Two Helices on a Deacylase: Reading a Binder Residue by Residue

The target is an NAD-dependent protein deacylase, a member of the sirtuin family of enzymes, which remove acyl groups from lysine side chains. The sequence used here may be one domain of it.

Target sequence: MVRRTAPSIVILTGAGISKESGLETFRDPDGIWSRVRIEDVATPEAFARDPALVHDFYNARRRALLSPAVRPNAAHRALARLEAAWPGEVLVVTQNIDDLHERAGTRNLIHMHGEILKARCLACGAVSPWRTDMSLASVCPECDALGRLRVHVVWFGEMPLEMERIFAALETCGLFVSIGTSGNVYPAAGFVEEARRGGRAHTVELNLEPSQGHSLFAERHYGPASRVVPAFVERILRQGWQA

The binder is a 67-residue miniprotein built from two helices joined by a short loop.

Starting design: RREIKEFARELMRELFELFRELFKEYREFKRNGGPDNREDRREFREAFKEIMKAMYSVNLLLEELER

Predicted complex (target, then binder):
Amino acid sequence: MVRRTAPSIVILTGAGISKESGLETFRDPDGIWSRVRIEDVATPEAFARDPALVHDFYNARRRALLSPAVRPNAAHRALARLEAAWPGEVLVVTQNIDDLHERAGTRNLIHMHGEILKARCLACGAVSPWRTDMSLASVCPECDALGRLRVHVVWFGEMPLEMERIFAALETCGLFVSIGTSGNVYPAAGFVEEARRGGRAHTVELNLEPSQGHSLFAERHYGPASRVVPAFVERILRQGWQA
Amino acid sequence: RREIKEFARELMRELFELFRELFKEYREFKRNGGPDNREDRREFREAFKEIMKAMYSVNLLLEELER
Repeated sequence: MVRRTAPSIVILTGAGISKESGLETFRDPDGIWSRVRIEDVATPEAFARDPALVHDFYNARRRALLSPAVRPNAAHRALARLEAAWPGEVLVVTQNIDDLHERAGTRNLIHMHGEILKARCLACGAVSPWRTDMSLASVCPECDALGRLRVHVVWFGEMPLEMERIFAALETCGLFVSIGTSGNVYPAAGFVEEARRGGRAHTVELNLEPSQGHSLFAERHYGPASRVVPAFVERILRQGWQA
Repeated sequence: RREIKEFARELMRELFELFRELFKEYREFKRNGGPDNREDRREFREAFKEIMKAMYSVNLLLEELER
């Protein structure tokens, strides 16, 4: 008996997919984070230097994410629908630390930069759900160590998570879609090139405006994610990408 | 300046290729005997860390040049 397997799809998402969900991004020029420097809050060195400051930064972001006003948007829901309806494998690789893909129903998901709603213990290595403020008074729920928790987020200069799975998927996918990324943050910005090396992937950029790497994509659509992503998903489910 | 920006972008592409090649070596290392070679695991980890720090530094430069 011969089976036909539909080609696999890999989808990279960045901050742009969550822009319409009520969540302020670190890069918003008018947001509450506009005066915070990356080197003060998002590196291992910053945490070693001033852990209270780093905890305060991520506590404020965690509380913002947990606000009832922050919800998945139509783009998140469209990707979950694509995964459910596409006969092949769909893998979402997100640079985002929010949980909006999960809340929309996506199951096959990699958070390459970790998750703000989890804690990692520096004493025992355990990763645990964490939905409240974190501080030097926090206790690891697995080993009871005091003041040894950090947010389970990949800081700048740290290795992204699950790179083996990501590269394996990129090498064999038939469709690569990049959604809501600047095209400036590596290694994720290089994923389109990795998908192209396989020689079989159709490459698509869905973004508000052209990214820095827009010319690397065979197909490009621009507009708000809540409009562009559902329209693209409906077309893929109806007729594929035939590139 | 425009010339510096283009140099920085080229450097970033070279760093990504180095990352990719190191990652290929790491996959082969794991396949060929990894559990008993803790020193080599540490060396791979440190090499990846240095590449990631370099990419971060170049990205900060590109962001300043985009102002």

Every structure and every binding outcome described here comes from a prediction model; nothing was measured in a laboratory.

In the starting design, helix 1 does much of the work. Binder residues F16, F19 and F23 lie along a greasy patch made by the target's M159, M163, F167, Y186 and P187. Charged binder residues surround that patch: E17 pairs with the target's R197, R20 with E194, R27 with E171 and K30 with E164. Helix 2 adds F48 and M52 around the target's G157 to P160, M55 against Y186, and Y56 in a pocket formed by I38, T43 and F156. Near its end, binder E63 forms a salt bridge with the target's R27. The target surface is therefore mixed, with an oily center and many acidic residues nearby.

The first candidate carries F19L+M55R. In the starting design, F19 on helix 1 packs against the target's M159, M163, F167 and P187, while M55 on helix 2 rests on Y186. The pair is predicted to bind much more weakly, so the starting design remains the running best. The model cannot place either new side chain with confidence, so there are no new contacts to read. One plausible reason is that both substitutions remove oily surface, with R55 also bringing a charge to a spot where methionine met a tyrosine.

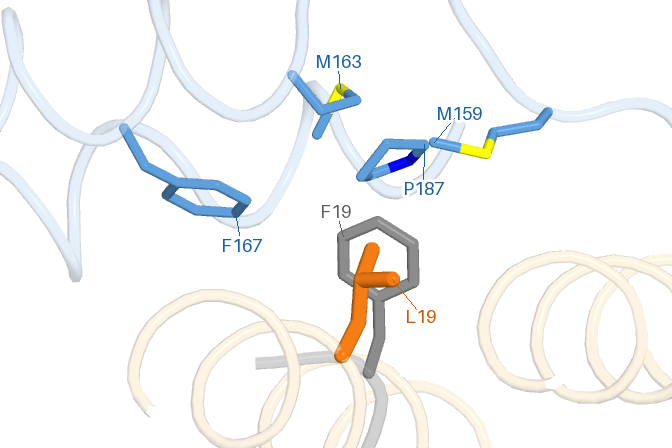
Close-up of F19L with the target's M159, M163, F167 and P187; the old side chain is gray, the new one orange and the target's residues blue. Only one of the repeated predictions is pictured each time, with dashes for its possible hydrogen bonds; the description keeps to bonds found in a majority of the models.

The next candidate is R20E+K49H. R20, on helix 1, lies against the target's F167, E194 and R197 and forms a salt bridge with E194; K49, on helix 2, only grazes G157. This candidate is less likely to bind, by the model, and is set aside. E20 now pairs with the target's R197 but sits near E194, and binder E17 loses its own salt bridge with R197. H49 hydrogen-bonds to the backbone of G157. The likely cost is the reversed charge at position 20, which puts two acids close together.

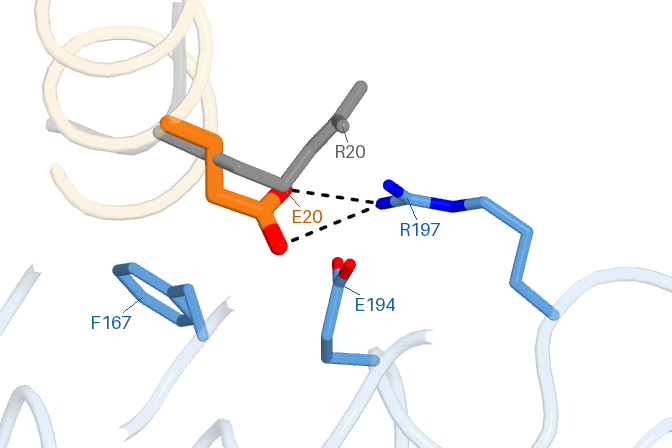
Close-up of R20E with the target's F167, E194 and R197.

R13H+F16W changes two helix 1 positions. R13 makes only slight contact with the target's Y186 and E193, whereas F16 packs on F167, Y186, P187 and G190. The calculation favors this pair, and it becomes the running best. H13 now hydrogen-bonds to E193, and W16 covers the same four target residues as F16 did. Tryptophan's larger aromatic surface and the new hydrogen bond may both help, but the substitutions came together and neither can claim the credit.

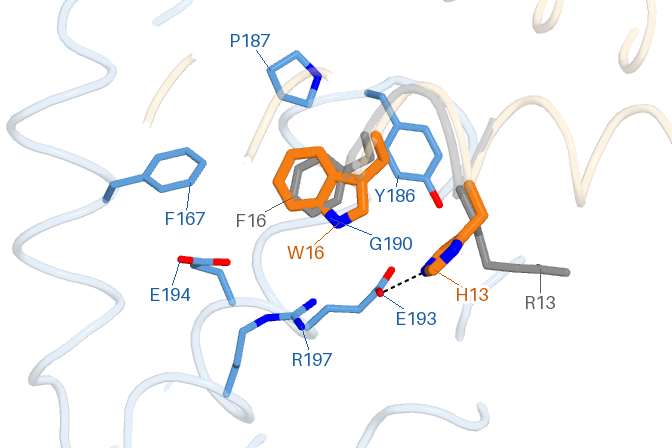
Close-up of R13H and F16W with the target's F167, Y186, P187, G190, E193, E194 and R197.

From that design comes F19L+K30L. F19 still packs on the target's M159, M163, F167 and P187, and K30, near the end of helix 1, forms a salt bridge with E164. The candidate is expected to be a weaker binder, and the running best stands. L19 keeps only its contact with P187, L30 hardly meets E164, and the whole binder shifts. F23 and M52 give up some target contacts while F23, R27 and F48 pick up others. Leucine's smaller, non-aromatic side chain probably fills the space at position 19 less well.

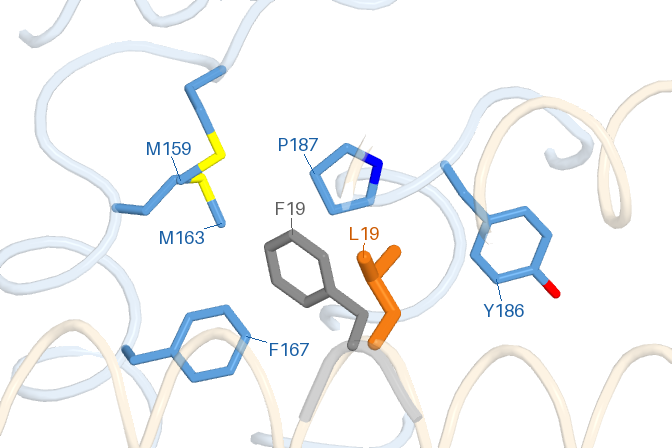
Close-up of F19L with the target's M159, M163, F167, Y186 and P187.

M52R+N59I moves to helix 2. M52 packs on the target's G157, E158, P160 and P187, while N59 lightly brushes N184 and V185. By the model, this candidate is much less likely to bind, and it is not carried forward. R52 still packs on G157 and P160 and hydrogen-bonds to the backbone of E158 and Y186, and I59 packs on F156, but binder F19 loses its contact with F167. The new contacts do not make up for the change, perhaps because a charge has replaced an oily side chain.

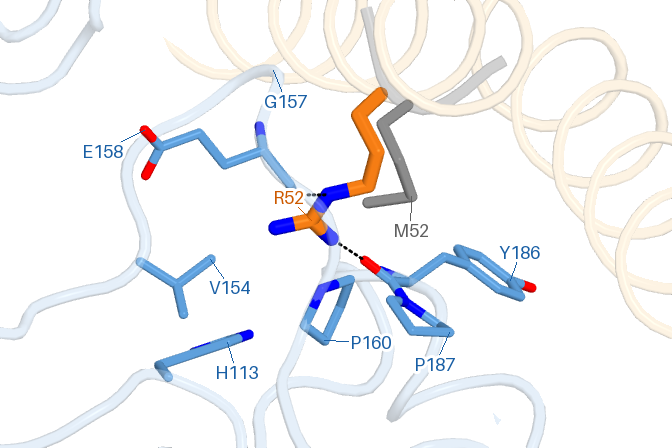
Close-up of M52R with the target's H113, V154, G157, E158, P160, Y186 and P187.

In H13Q+F48Y, H13 begins with its hydrogen bond to the target's E193, and F48 on helix 2 packs on M159. The pair is expected to reduce affinity, leaving the running best unchanged. Q13 only skims E193. Y48 touches more of the target than F48 did, reaching G157, E158, M159 and P160, yet F19 and F23 lose M159 and M52 loses G157. The hydroxyl that tyrosine adds may suit this oily area poorly, though the change at position 13 could be equally to blame.

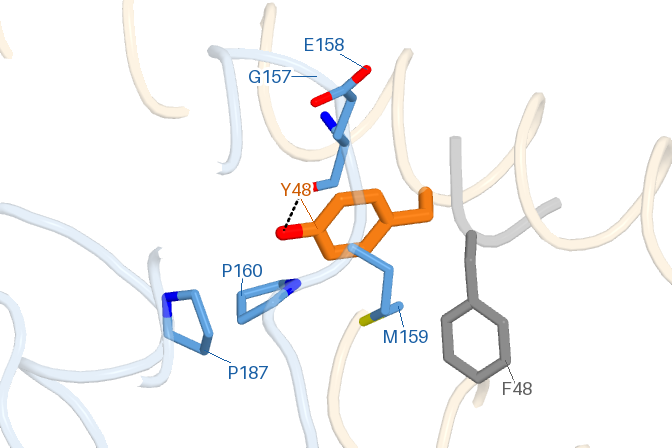
Close-up of F48Y with the target's G157, E158, M159, P160 and P187.

M52R+N59H keeps the arginine tried earlier but gives it a different partner. The starting contacts are the same: M52 on the target's G157, E158, P160 and P187, and N59 grazing N184 and V185. The candidate is predicted to bind more weakly, though the drop is smaller than with N59I, and it is dropped. R52 makes the same contacts as before, and F19 again loses F167. H59 packs on N184 and hydrogen-bonds to its backbone. With R52 shared, the comparison suggests that polar histidine suits position 59 better than isoleucine does.

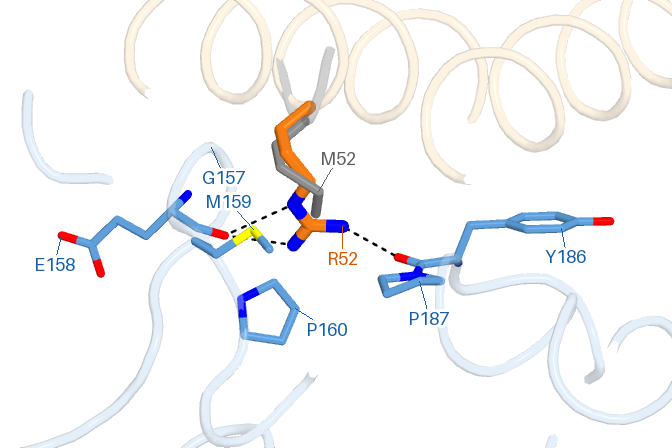
Close-up of M52R with the target's G157, E158, M159, P160, Y186 and P187.

F23M+K24H returns to helix 1. F23 packs on the target's M159, M163, E164 and F167, and K24 has no lasting contact with the target. This candidate is predicted to bind more tightly and replaces the running best. M23 keeps M163, E164 and F167 but gives up M159, while H24 hydrogen-bonds to E194. Nearby, R20 loses its salt bridge with E194 but packs on F167, where R27 now packs as well, and Y26 rests on E164. The new polar contact at position 24 may contribute, although the two substitutions cannot be separated.

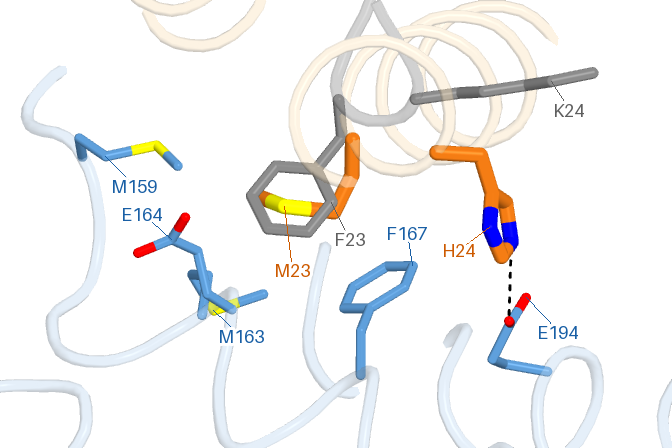
Close-up of F23M and K24H with the target's M159, M163, E164, F167 and E194.

F19W+K30E is built on that new design. F19 packs on the target's M159, M163, F167 and P187; K30 both packs on E164 and forms a salt bridge with it. The calculation disfavors the pair, so the running best holds. W19 touches the same four target residues, but E30 finds no steady partner, E17 loses its salt bridge with R197, and L60 comes away from I38. An acid at position 30 faces an acidic target residue, which is one likely source of the loss.

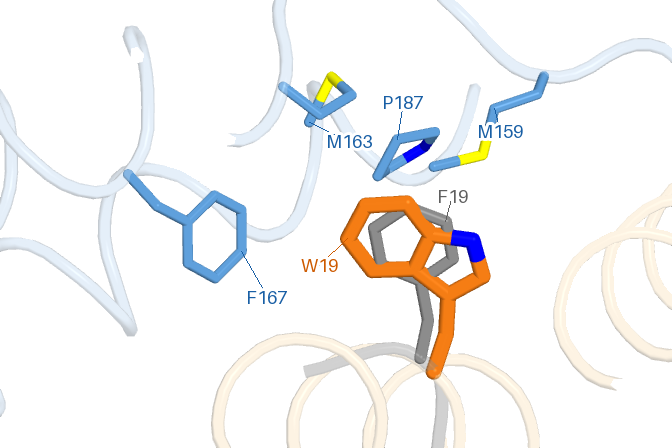
Close-up of F19W with the target's M159, M163, F167 and P187.

R20K+M52Q pairs one residue from each helix. R20 packs on the target's F167, E194 and R197, and M52 on G157, E158, M159, P160 and P187. The candidate is expected to be a much weaker binder and goes no further. Neither K20 nor Q52 is placed confidently, so the contacts cannot explain the result. Since lysine keeps the positive charge, the polar glutamine in an oily spot is a reasonable suspect, but only that.

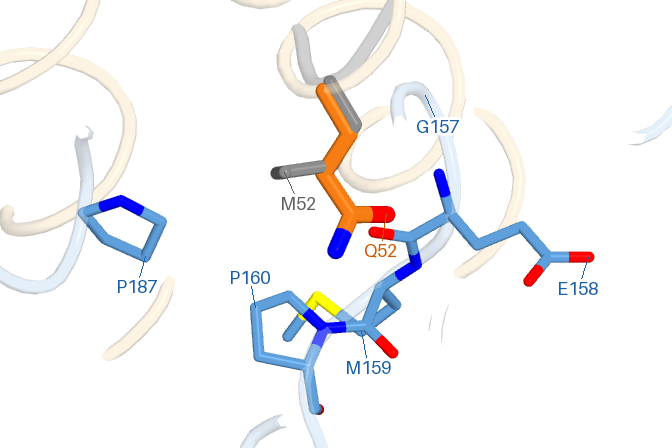
Close-up of M52Q, with the variant laid onto the earlier design's pose, and the target's G157, E158, M159, P160 and P187.

K53R+L60I stays on helix 2. K53 barely meets the target's G157, and L60 packs on I38. The model sees no real difference in binding, and the running best is kept. R53 forms a salt bridge with the target's E45, while I60 leaves I38 and only brushes E39. The gain and the loss may offset each other, or both may matter little.

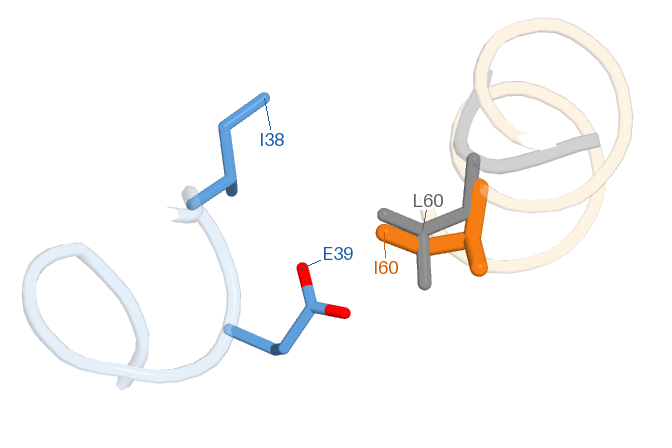
Close-up of L60I with the target's I38 and E39.

K30R+E63S alters two salt bridges, K30 with the target's E164 and E63 with the target's R27. Predicted affinity stays about level, and nothing is carried forward. R30 keeps both the packing and the salt bridge with E164, as expected when one positive side chain replaces another. S63 has no steady contact, and L60 loses I38. The bond from E63 to the target's R27 therefore seems to add little.

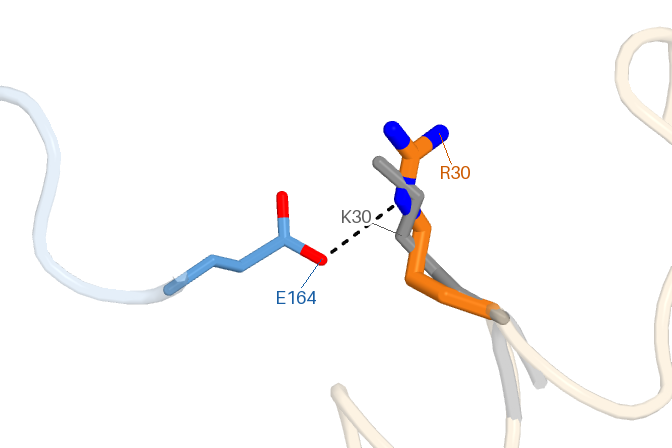
Close-up of K30R with the target's E164.

In R20P+N59F, R20 starts against the target's F167, E194 and R197, and N59 lightly touches R27, I38, F156 and N184. This pair is predicted to bind much more weakly, and the running best remains. Neither new side chain has a confident placement. Proline fits badly within a helix, so P20 may disturb helix 1 itself, though F59 cannot be cleared.

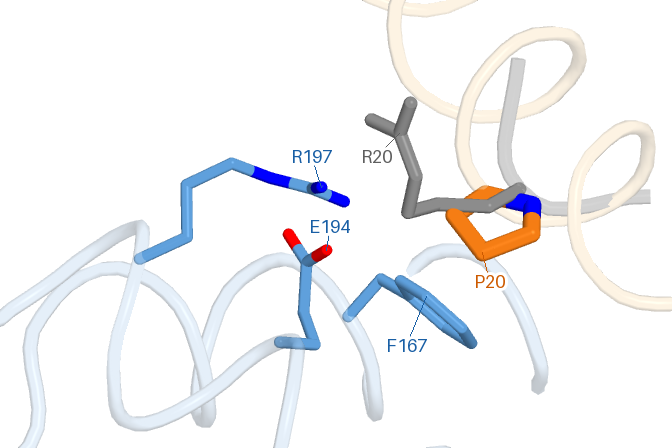
Close-up of R20P with the target's F167, E194 and R197.

K30L+K53Q removes two positive charges. K30 packs on and pairs with the target's E164, and K53 grazes G157. By the model, the candidate is about as likely to bind as the running best, which stays in place. L30 scarcely touches E164, and Q53 brushes E45 and G157. Y26 loses E164 and L60 loses I38, while binder R27 now packs on E164. The K30 salt bridge therefore looks dispensable, at least in this pairing.

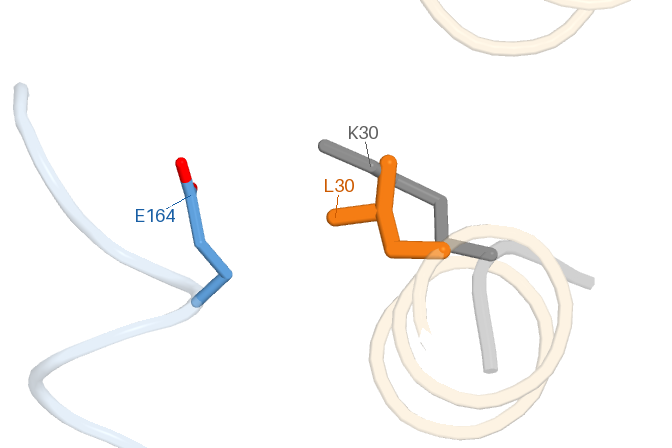
Close-up of K30L with the target's E164.

F19W+F48M changes one oily residue on each helix. F19 packs on the target's M159, M163, F167 and P187, and F48 on M159. The pair is expected to reduce affinity and is left behind. Both new side chains keep those contacts, R20 regains its salt bridge with E194, and K53 packs on G157. However, H13 loses E193 and W16 loses F167. Tryptophan's extra bulk at position 19 may be pushing its neighbors aside.

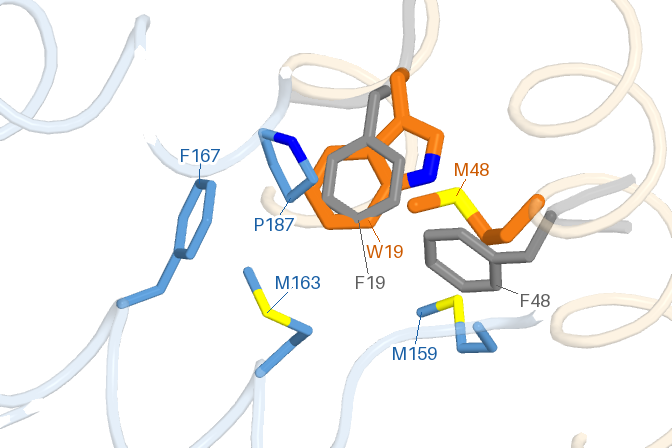
Close-up of F19W and F48M with the target's M159, M163, F167 and P187.

With E17V+L60F, E17 starts in a salt bridge with the target's R197 but close to the acidic E193, and L60 packs on I38. Predicted binding is essentially unchanged, so the running best stays. V17 makes no steady contact, and F60 only brushes E39. H24 now packs on F167 and R197 and hydrogen-bonds to R197, while R20 no longer packs on R197. Removing E17 ends both an attraction and a repulsion, which may explain the small net effect.

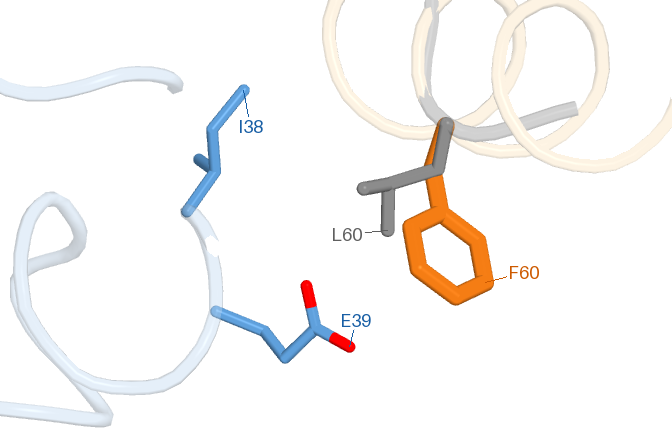
Close-up of L60F with the target's I38 and E39.

F48L+K53P affects neighboring parts of helix 2. F48 packs on the target's M159, and K53 barely reaches G157. The calculation strongly disfavors this candidate, and it is rejected. L48 and P53 keep those same contacts, but across the interface H13 loses E193 and R20 loses F167. A proline inside helix 2 is the likelier cause, since it tends to disrupt a helix, though L48 may add to the harm.

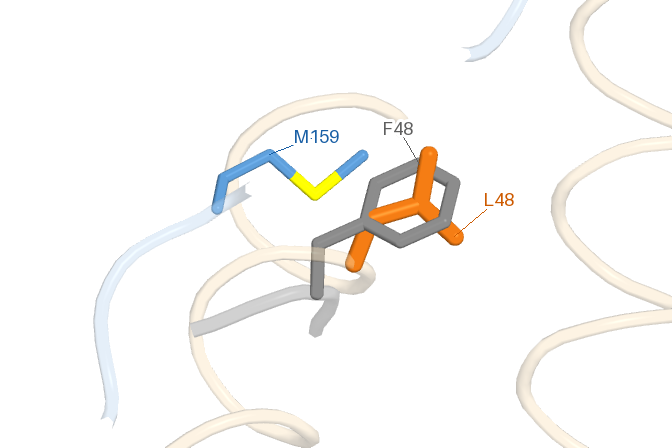
Close-up of F48L with the target's M159.

M23Q+E63Q pairs a residue in the oily patch with one at the edge. M23 packs on the target's M163, E164 and F167, and E63 forms its salt bridge with the target's R27. The candidate is predicted to bind more weakly, and the running best stands. Q23 keeps M163 and F167 but loses E164, Q63 only brushes I38, and binder R27 no longer packs on F167. Because E63S made little difference earlier, the polar side chain at position 23 is the likelier problem.

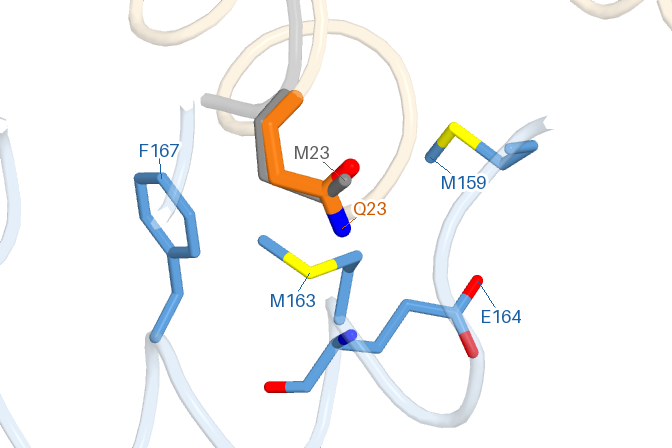
Close-up of M23Q with the target's M159, M163, E164 and F167.

The overall best is therefore the design carrying R13H, F16W, F23M and K24H, which is predicted to bind much more tightly than the starting design.

Final design: RREIKEFARELMHELWELFRELMHEYREFKRNGGPDNREDRREFREAFKEIMKAMYSVNLLLEELER

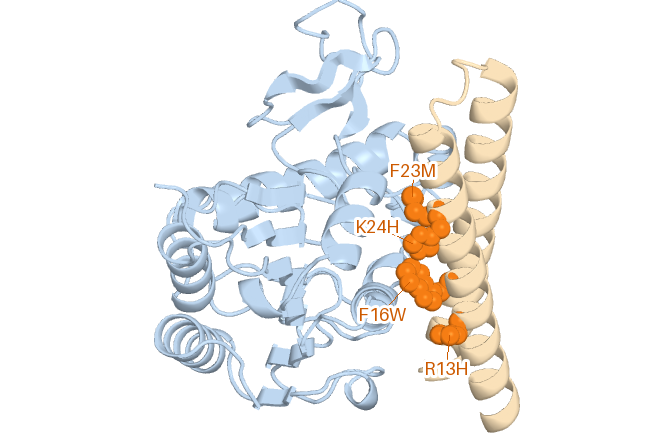
The whole final complex, with the target in pale blue, the binder in pale orange, and the side chains that differ from the start shown as orange spheres.

What does this target want from a binder? The predictions favor an oily stripe along helix 1, set against the target's M159, M163, F167, Y186 and P187. Position 16 takes a broad aromatic, with tryptophan in the best design. Position 19 favors phenylalanine: leucine and tryptophan each appeared twice, always in weaker candidates, though never alone. Position 23 favors a nonpolar side chain, with methionine in the best design and glutamine in a weaker one.

Helix 2 should keep methionine at 52, where arginine and glutamine appeared only in weaker pairs, and phenylalanine at 48, where tyrosine, methionine and leucine did no better. M55 probably belongs with them, but its one replacement came alongside F19L.

Around the oily center, the target's acidic residues favor partners that can hydrogen-bond or carry a positive charge. Histidines at 13 and 24 meet E193 and E194 in the best design, and arginine remains the best choice seen at 20. Other positions look forgiving: 30 accepts arginine or leucine, 53 accepts arginine or glutamine, 60 accepts isoleucine or phenylalanine, and 17 and 63 can lose their salt bridges with little predicted cost. Position 59 is hard to judge, because its replacements always came with a risky change elsewhere.

The main things to avoid are polar or charged side chains in the oily center, acids facing the target's acidic residues, and prolines within either helix. Because the substitutions were tried in pairs, these remain leanings of the model, to be tested one at a time.